# Annotated walk-through: a nanobody against a DNA methyltransferase-like domain

The target is the DNA binding domain-containing protein of the methylated-DNA-[protein]-cysteine S-methyltransferase family, from Bacteria candidate phyla. The binder is a nanobody of 124 residues, numbered sequentially along the chain rather than by an antibody scheme.

Target sequence: MNFYAQVYKITKKIPPGKVSTYGQIASLISSPRAAIMVGWALHLTKPQDKVPWQRVINSKGMISTTCLDHPKEQQAFLLRQEKVKVNEIDGNYFIDLTKYLWWPRA

Starting binder sequence: QVQLVESGGGLVQAGGSLRLSCAASRRGHTINIMAWFRQAPGKEREFVAKIEWKDGDTTYGDSVKGRFTISRDKGKNTVYLQMDSLKPEDTAVYYCAAVASRPYGGYPVSSEYWGQGTQVTVSS

The predicted pose of the binder on its target:
């Protein structure tokens, strides 16, 4: 299974109402230095792929996407639909990792 | 910034015990959660245990429940993993993780941190 397929498989395991980080996803697929590549894989998703890309944020608890197909405002909106509290501070969107970070129990 | 340093790894025979420690150094951060993960060669990183820092609530992965105990010493900013009834399958690098927060514009913002890992080897 190629790296992008591994990213999508793991991302689909994140429950609604929880988030992961790019670094956590990279670590879960045994490529702990590949957080940037996780970002690239998620950047390439399209709606028909049904990958919950919105559930992945940076390690600072912040929405950090910069691509036109995955804008920060849409990520915040999708997370709020899942009942994740998203706080806007000085133009940045934050999620409380103490409440919403996914702890995979497999 | 939070830095996490694991210690206490080593070689132990099956059925034995080991205690891991992870000390958190912090500047302006409040520790909220500390946790242990492990990664065996060629396998995905696996959740082991976590502890809520304030109230001491614990959660364990199914493969270690009943054999491992997570605990903390708030005064030392240190989390422990007591590993009993060790099996060869417990052989892995054990990683400490933390979620910690600091003020940002009147809002606590939280970040995830990882340690470098400590090797545990369980011989038959």
């Amino acid at each position: 299974m190629n790296f992008y397929a591994q990213v999508y498989k793991i991302t689909k395991k994140i429950p609604p109402g929880k988030v992961s980080t790019y670094g956590q996803i990279a670590s879960l697929i045994s490529s702990p230095r590949a957080a940037i590549m996780v970002g690239w894989a998620l950047h390439l998703t399209k709606p028909q792929d049904k990958v919950p890309w919105q559930r992945v944020i940076n390690s600072k608890g912040m929405i950090s996407t910069t691509c036109l197909d995955h804008p920060k405002e849409q990520q915040a909106f999708l997370l709020r639909q899942e009942k994740v509290k998203v706080n806007e501070i000085d133009g940045n969107y934050f999620i409380d990792l103490t409440k919403y970070l996914w702890w995979p129990r497999a | 910034q939070v830095q996490l340093v694991e210690s206490g790894g080593g070689l132990v025979q099956a059925g034995g015990s080991l205690r891991l420690s992870c000390a958190a150094s912090r500047r302006g951060h409040t520790i909220n959660i500390m946790a242990w993960f492990r990664q065996a060669p060629g396998k995905e990183r696996e959740f082991v245990a976590k502890i809520e820092w304030k109230d001491g609530d614990t959660t364990y992965g199914d493969s270690v429940k009943g054999r491992f105990t997570i605990s903390r010493d708030k005064g030392k900013n240190t989390v422990y993993l007591q590993m009993d009834s060790l099996k060869p399958e417990d052989t892995a690098v054990y990683y400490c993780a933390a979620v910690a927060s600091r003020p940002y514009g009147g809002y606590p913002v939280s970040s995830e941190y990882w340690g470098q890992g400590t090797q545990v080897t369980v011989s038959s």

Every structure and binding outcome described here was computed; none was measured.

## The site

The starting nanobody covered a largely nonpolar patch of the target. At its center was the target's W103, met by I33 and A35 of CDR1, K50 of CDR2, V99 of CDR3, and the framework residues F37 and F47. CDR3 reached further, with Y104 and Y107 against the target's I89, V109 against F94, and S110 against L97. Polar contacts lay around this core: binder E112 hydrogen-bonded to the target's T21, and its backbone paired with that of S59. Framework residues Q39, K43, E44 and R45 met the target's S27, L28 and S30.

Each design below made one replacement in the working design, the best predicted binder so far.

## A35V

Position 35 lies in CDR1, facing the target's W103. The model predicted that the A35V variant would associate with the target less readily than the working design. Both alanine and valine packed on W103, but with valine the neighboring F47 lost its own contact with that tryptophan. The extra bulk probably crowded a tightly filled spot. The starting sequence remained the working design.

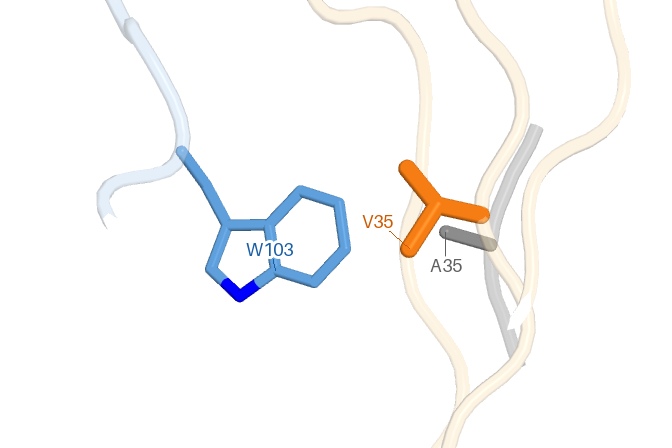
Close-up of A35V beside the target's W103, with the old side chain in gray, the new one in orange and the target in blue. Here and below, any dashes link polar atoms that lie close in one sampled model; the text counts only contacts that most of the models share.

## Y107R

Position 107 is in CDR3, next to the target's I89. Set against the working design, the Y107R variant was predicted to be a stronger binder of the target. Tyrosine and arginine both packed on I89, so the contacts alone don't explain the gain. One possibility is that a long, polar side chain suited this spot better than an aromatic ring. Y107R was carried forward.

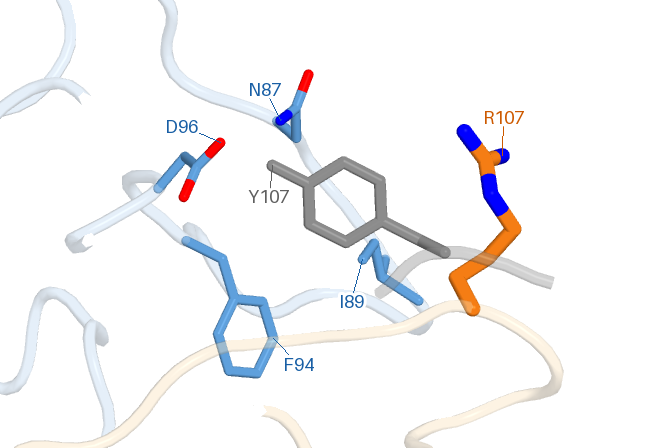
Close-up of Y107R with the target's N87, I89, F94 and D96.

## I33V

I33, in CDR1, packed on the target's W103. I33V on this target was a probable impairment, according to the prediction. Valine kept the contact with W103 but is one carbon smaller, so it likely covered less of the tryptophan's nonpolar surface. The working design stayed as it was, with Y107R.

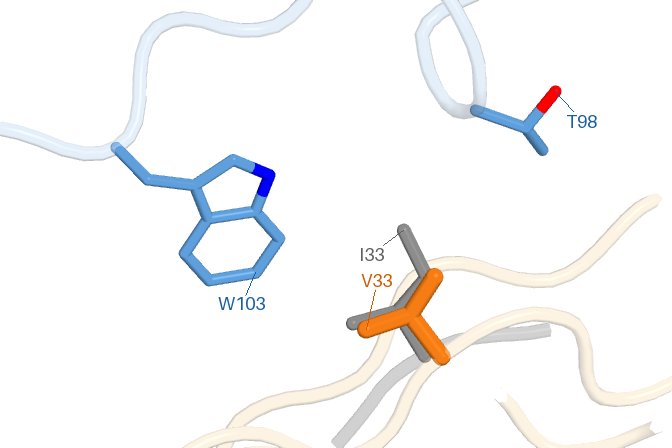
Close-up of I33V with the target's T98 and W103.

## E112S

E112 sits near the end of CDR3. Its side chain hydrogen-bonded to the target's T21 and packed against it, while its backbone paired with S59. The predicted effect of E112S was neutral for binding. Serine kept the backbone pairing but lost T21, and elsewhere Q39 no longer packed on the target's S30. The contact with T21 therefore seemed to be worth little in the model. The replacement was not adopted.

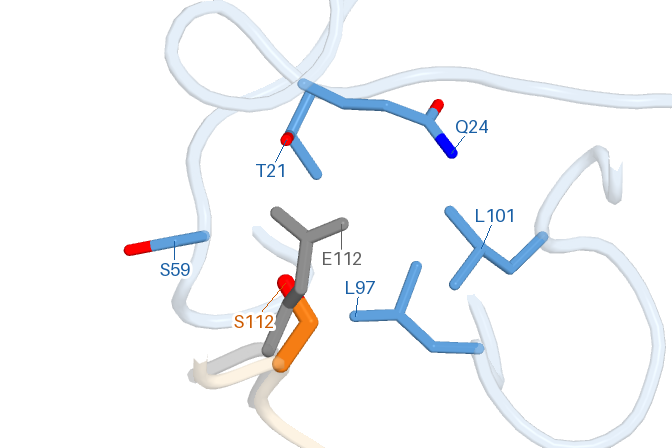
Close-up of E112S with the target's T21, Q24, S59, L97 and L101.

## E112W

The same glutamate was next replaced by tryptophan. With E112W in place, the working design was still expected to be the better binder of the target. The backbone pairing with S59 survived, and the new ring gave up T21 to pack on the target's L101 and W103. More nonpolar contact did not bring a better prediction, perhaps because so large a side chain fitted poorly here. E112 was retained.

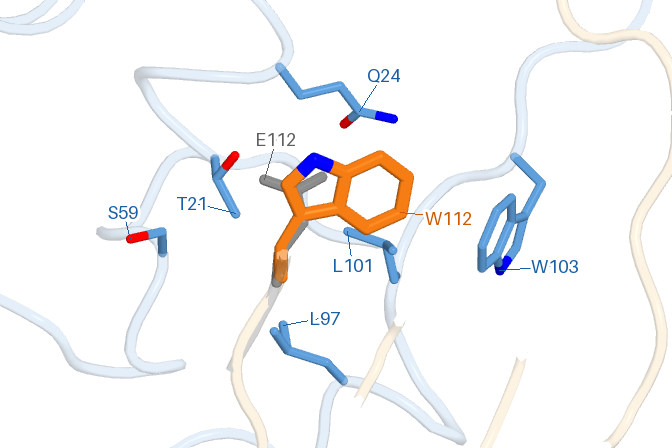
Close-up of E112W with the target's T21, Q24, S59, L97, L101 and W103.

## R102V

R102, in CDR3, made only marginal contact with the target's K60 and F94. For the R102V variant, the interface was predicted to bind worse. Valine had no lasting contact with the target, so the small contribution of the longer arginine was lost. Contacts this slight explain the result only in part. R102 stayed.

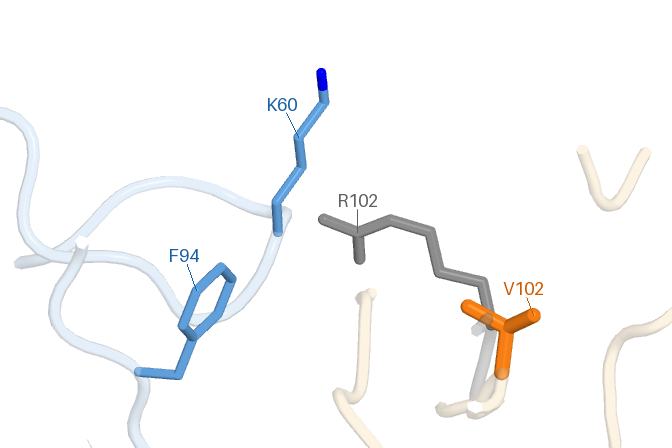
Close-up of R102V with the target's K60 and F94.

## S110E

S110, in CDR3, packed on the target's L97, and its side chain hydrogen-bonded to that residue's backbone. The S110E variant was predicted to associate far less readily than the working design. The model could not place this variant reliably, so its contacts can't be read. Glutamate is larger and charged, and probably could not take serine's place in so close a contact. The working design was unchanged.

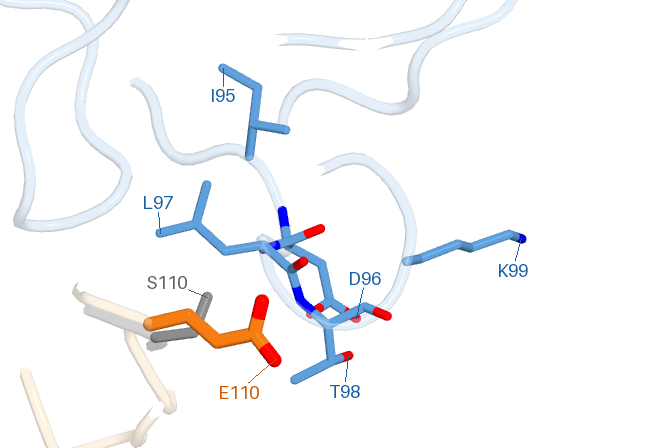
Close-up of S110E, laid onto the earlier design's pose, with the target's I95, D96, L97, T98 and K99.

## Y104Q

Y104, in CDR3, packed on the target's I89 and F94 and hydrogen-bonded to N92. Set against the working design, the Y104Q variant was predicted to be a far weaker binder. Glutamine only grazed I89 and F94, and the bond to N92 was gone. Glutamine is polar but has no aromatic ring, which likely left the two nonpolar target residues poorly covered. Y104 was kept.

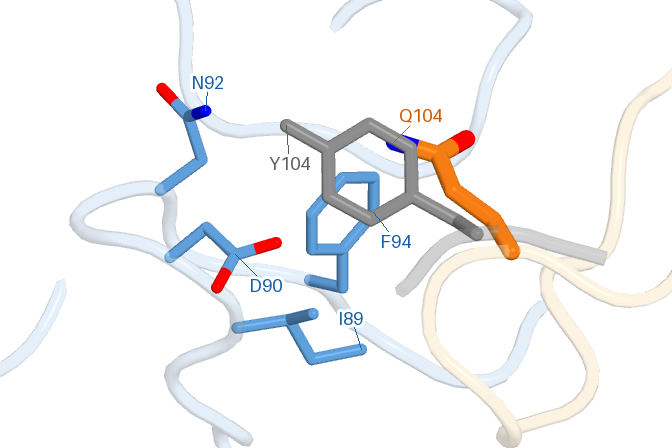
Close-up of Y104Q with the target's I89, D90, N92 and F94.

## V109P

V109, in CDR3, packed on the target's F94. V109P was a probable impairment, and a large one by the model's estimate. Proline still touched F94, but the damage appeared elsewhere: Y104 lost both I89 and N92, and F47 exchanged W103 for P104. Proline restricts the backbone, which may have shifted the loop. V109 remained in the working design.

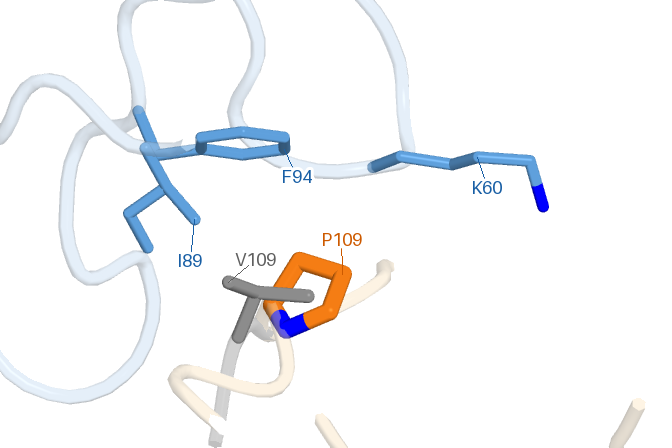
Close-up of V109P with the target's K60, I89 and F94.

## E112L

Position 112 was tested again, this time with leucine in place of glutamate. The predicted effect of E112L was favorable for binding. The backbone pairing with S59 held, while the side chain left T21 and packed on the target's L101. A mid-sized nonpolar side chain probably suited that leucine better than a charged one. The working design now carried Y107R/E112L.

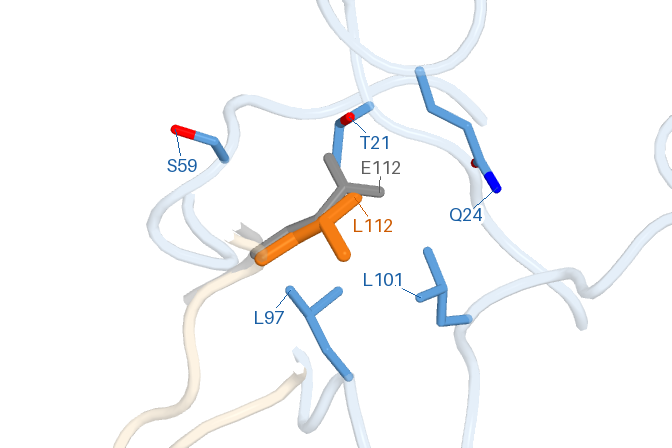
Close-up of E112L with the target's T21, Q24, S59, L97 and L101.

## S110T

At position 110, threonine replaced the serine whose side chain bonded to the backbone of the target's L97. With S110T in place, the previous working design was expected to be outperformed as a binder of the target. Threonine's side chain hydrogen-bonded to the backbones of both I95 and L97 and packed on L97, and the binder's backbone paired with that of G61. Threonine keeps serine's hydroxyl and adds a methyl group, which plausibly helped it do both jobs. The working design became Y107R/E112L/S110T.

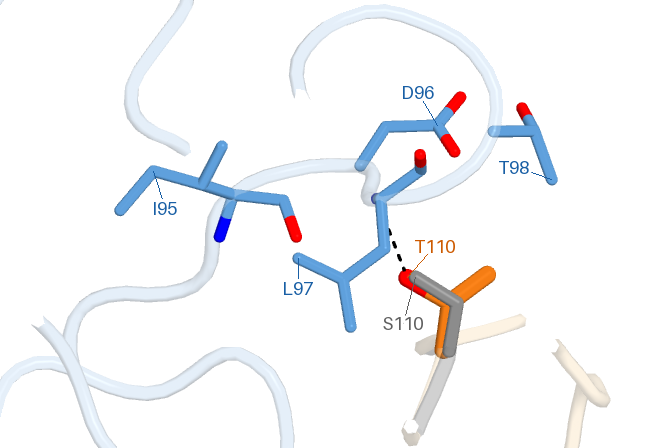
Close-up of S110T with the target's I95, D96, L97 and T98.

## L112R

L112 now packed on the target's L101, with its backbone paired to S59. For the L112R variant, the interface was predicted to bind far worse. The model gave no dependable placement, so no contacts can be compared. A long, charged side chain is probably a poor match for the nonpolar L101. L112 was retained.

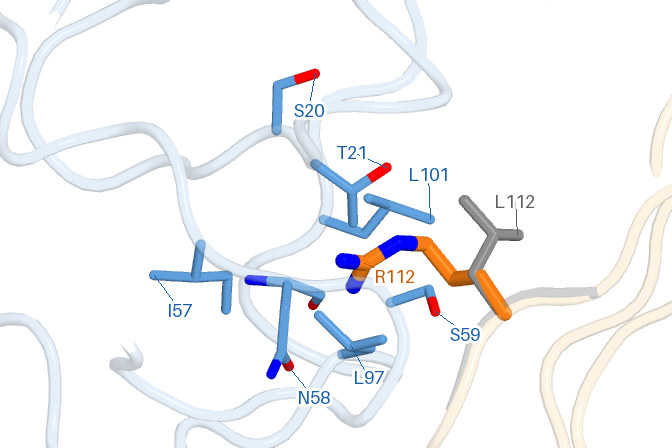
Close-up of L112R, laid onto the earlier design's pose, with the target's S20, T21, I57, N58, S59, L97 and L101.

## R107Q

R107, the CDR3 arginine beside the target's I89, was replaced by glutamine. The R107Q variant was predicted to associate about as readily as the working design. Both side chains packed on I89. Since glutamine is uncharged, arginine's positive charge was probably not essential here. R107 stayed.

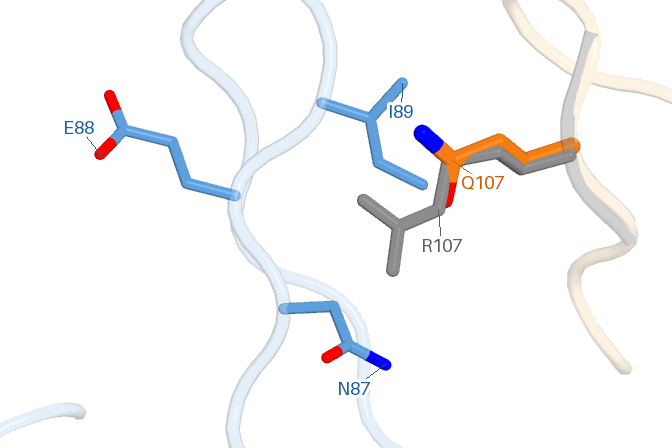
Close-up of R107Q with the target's N87, E88 and I89.

## L112N

Asparagine took the place of L112. Set against the working design, the L112N variant was predicted to be a far weaker binder of the target. Again the model offered no trustworthy placement. Asparagine is polar and shorter than leucine, so it probably could not replace the nonpolar packing on L101. L112 remained.

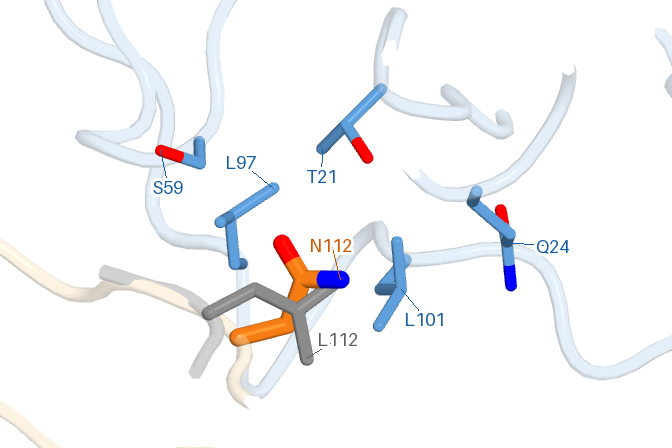
Close-up of L112N with the target's T21, Q24, S59, L97 and L101.

## G105L

G105, in CDR3, only brushed the target's I89 and D90. G105L was a probable wash in the prediction. Leucine packed on both residues, yet the added contact brought no clear gain. It may have been offset by the cost of holding a flexible glycine position in place. The working design kept G105.

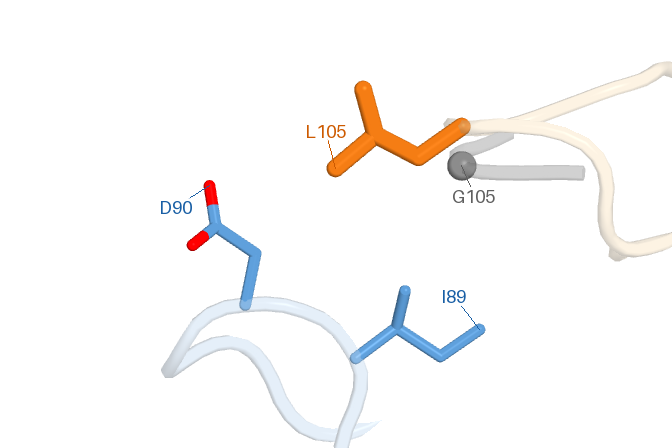
Close-up of G105L with the target's I89 and D90.

## S111D

S111, in CDR3, lay at the fringe of the target's S59, K60 and L97. The predicted effect of S111D was unfavorable for binding. Aspartate made the same marginal contacts, so they don't explain the drop; a negative charge near K60 might even have been expected to help. S111 was kept.

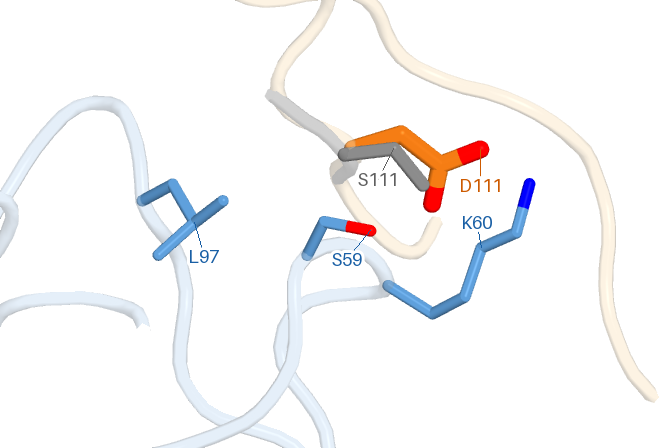
Close-up of S111D with the target's S59, K60 and L97.

## V109Y

Position 109 was revisited with tyrosine. With V109Y in place, the working design was expected to be by far the better binder of the target. Tyrosine still packed on F94 and added K60 and M62, but Y104 lost its hydrogen bond to N92. The larger ring probably disturbed its surroundings more than its new contacts repaid. V109 stayed.

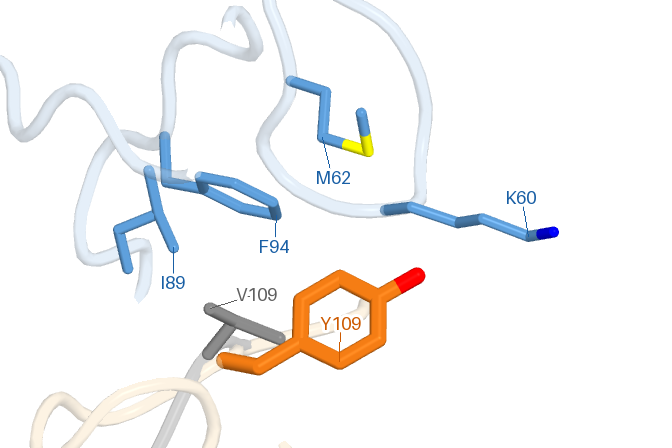
Close-up of V109Y with the target's K60, M62, I89 and F94.

## T59V

T59, in CDR2, made slight contact with the target's A106. For the T59V variant, the interface was predicted to bind no differently. Valine packed on A106 more fully, but contact with so small a residue at the edge probably added little. T59 was retained.

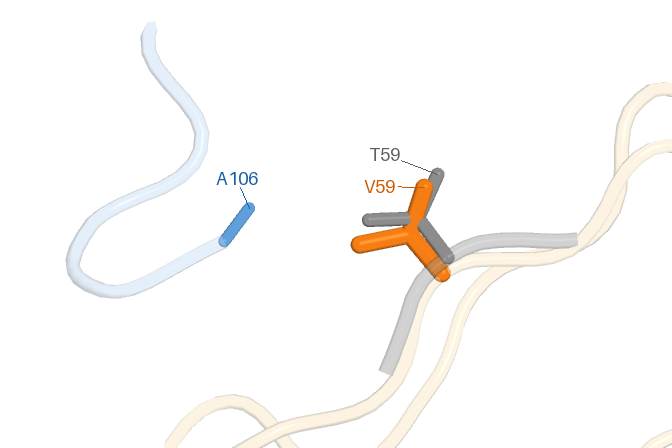
Close-up of T59V with the target's A106.

## The final design

The best design was Y107R/E112L/S110T, predicted to bind far better than the starting nanobody.

Final binder sequence: QVQLVESGGGLVQAGGSLRLSCAASRRGHTINIMAWFRQAPGKEREFVAKIEWKDGDTTYGDSVKGRFTISRDKGKNTVYLQMDSLKPEDTAVYYCAAVASRPYGGRPVTSLYWGQGTQVTVSS

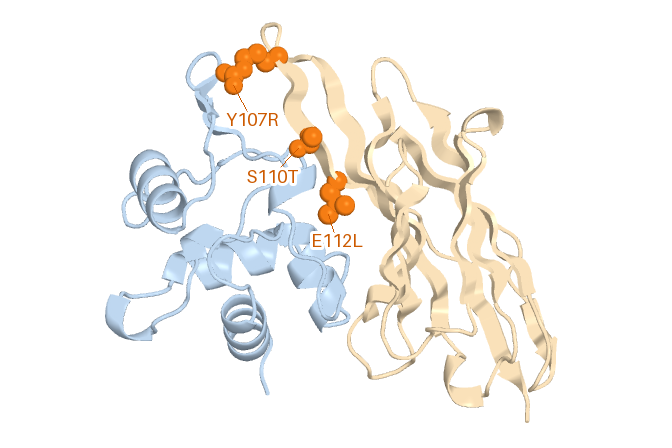
The whole final complex, with the target in pale blue, the binder in pale orange and the side chains that differ from the start as orange spheres.

## What this target wants from a binder

The predictions favor a snug nonpolar center around the target's W103. Binder position 33 did better with isoleucine than with the smaller valine, while position 35 did better with alanine than with the larger one. Size has to be matched position by position.

In CDR3, Y104 appeared to be an anchor: an aromatic ring for I89 and F94, with a hydrogen bond to N92. V109 also favored a compact, nonpolar side chain. Both proline and tyrosine there kept F94 but disturbed Y104, with large predicted losses.

Position 110 favored a small side chain with a hydroxyl, threonine over serine, to bond with the target's backbone beside L97. Glutamate fared far worse. Position 112 favored leucine against L101. Glutamate and serine were about equal to each other and behind leucine, tryptophan fell behind glutamate, and arginine and asparagine fell far behind leucine.

Position 107 tolerated either arginine or glutamine against I89, and arginine was preferred to tyrosine. The reason remains uncertain.

At the margins, extra contact was a poor guide: G105L and T59V gained packing without a clear predicted benefit. R102 and S111 touched the target only lightly, yet replacing them with valine and aspartate, respectively, was unfavorable. The predictions therefore favor protecting the central packing and the CDR3 hydrogen bonds, and avoiding oversized, charged or backbone-restricting replacements where the fit is already close.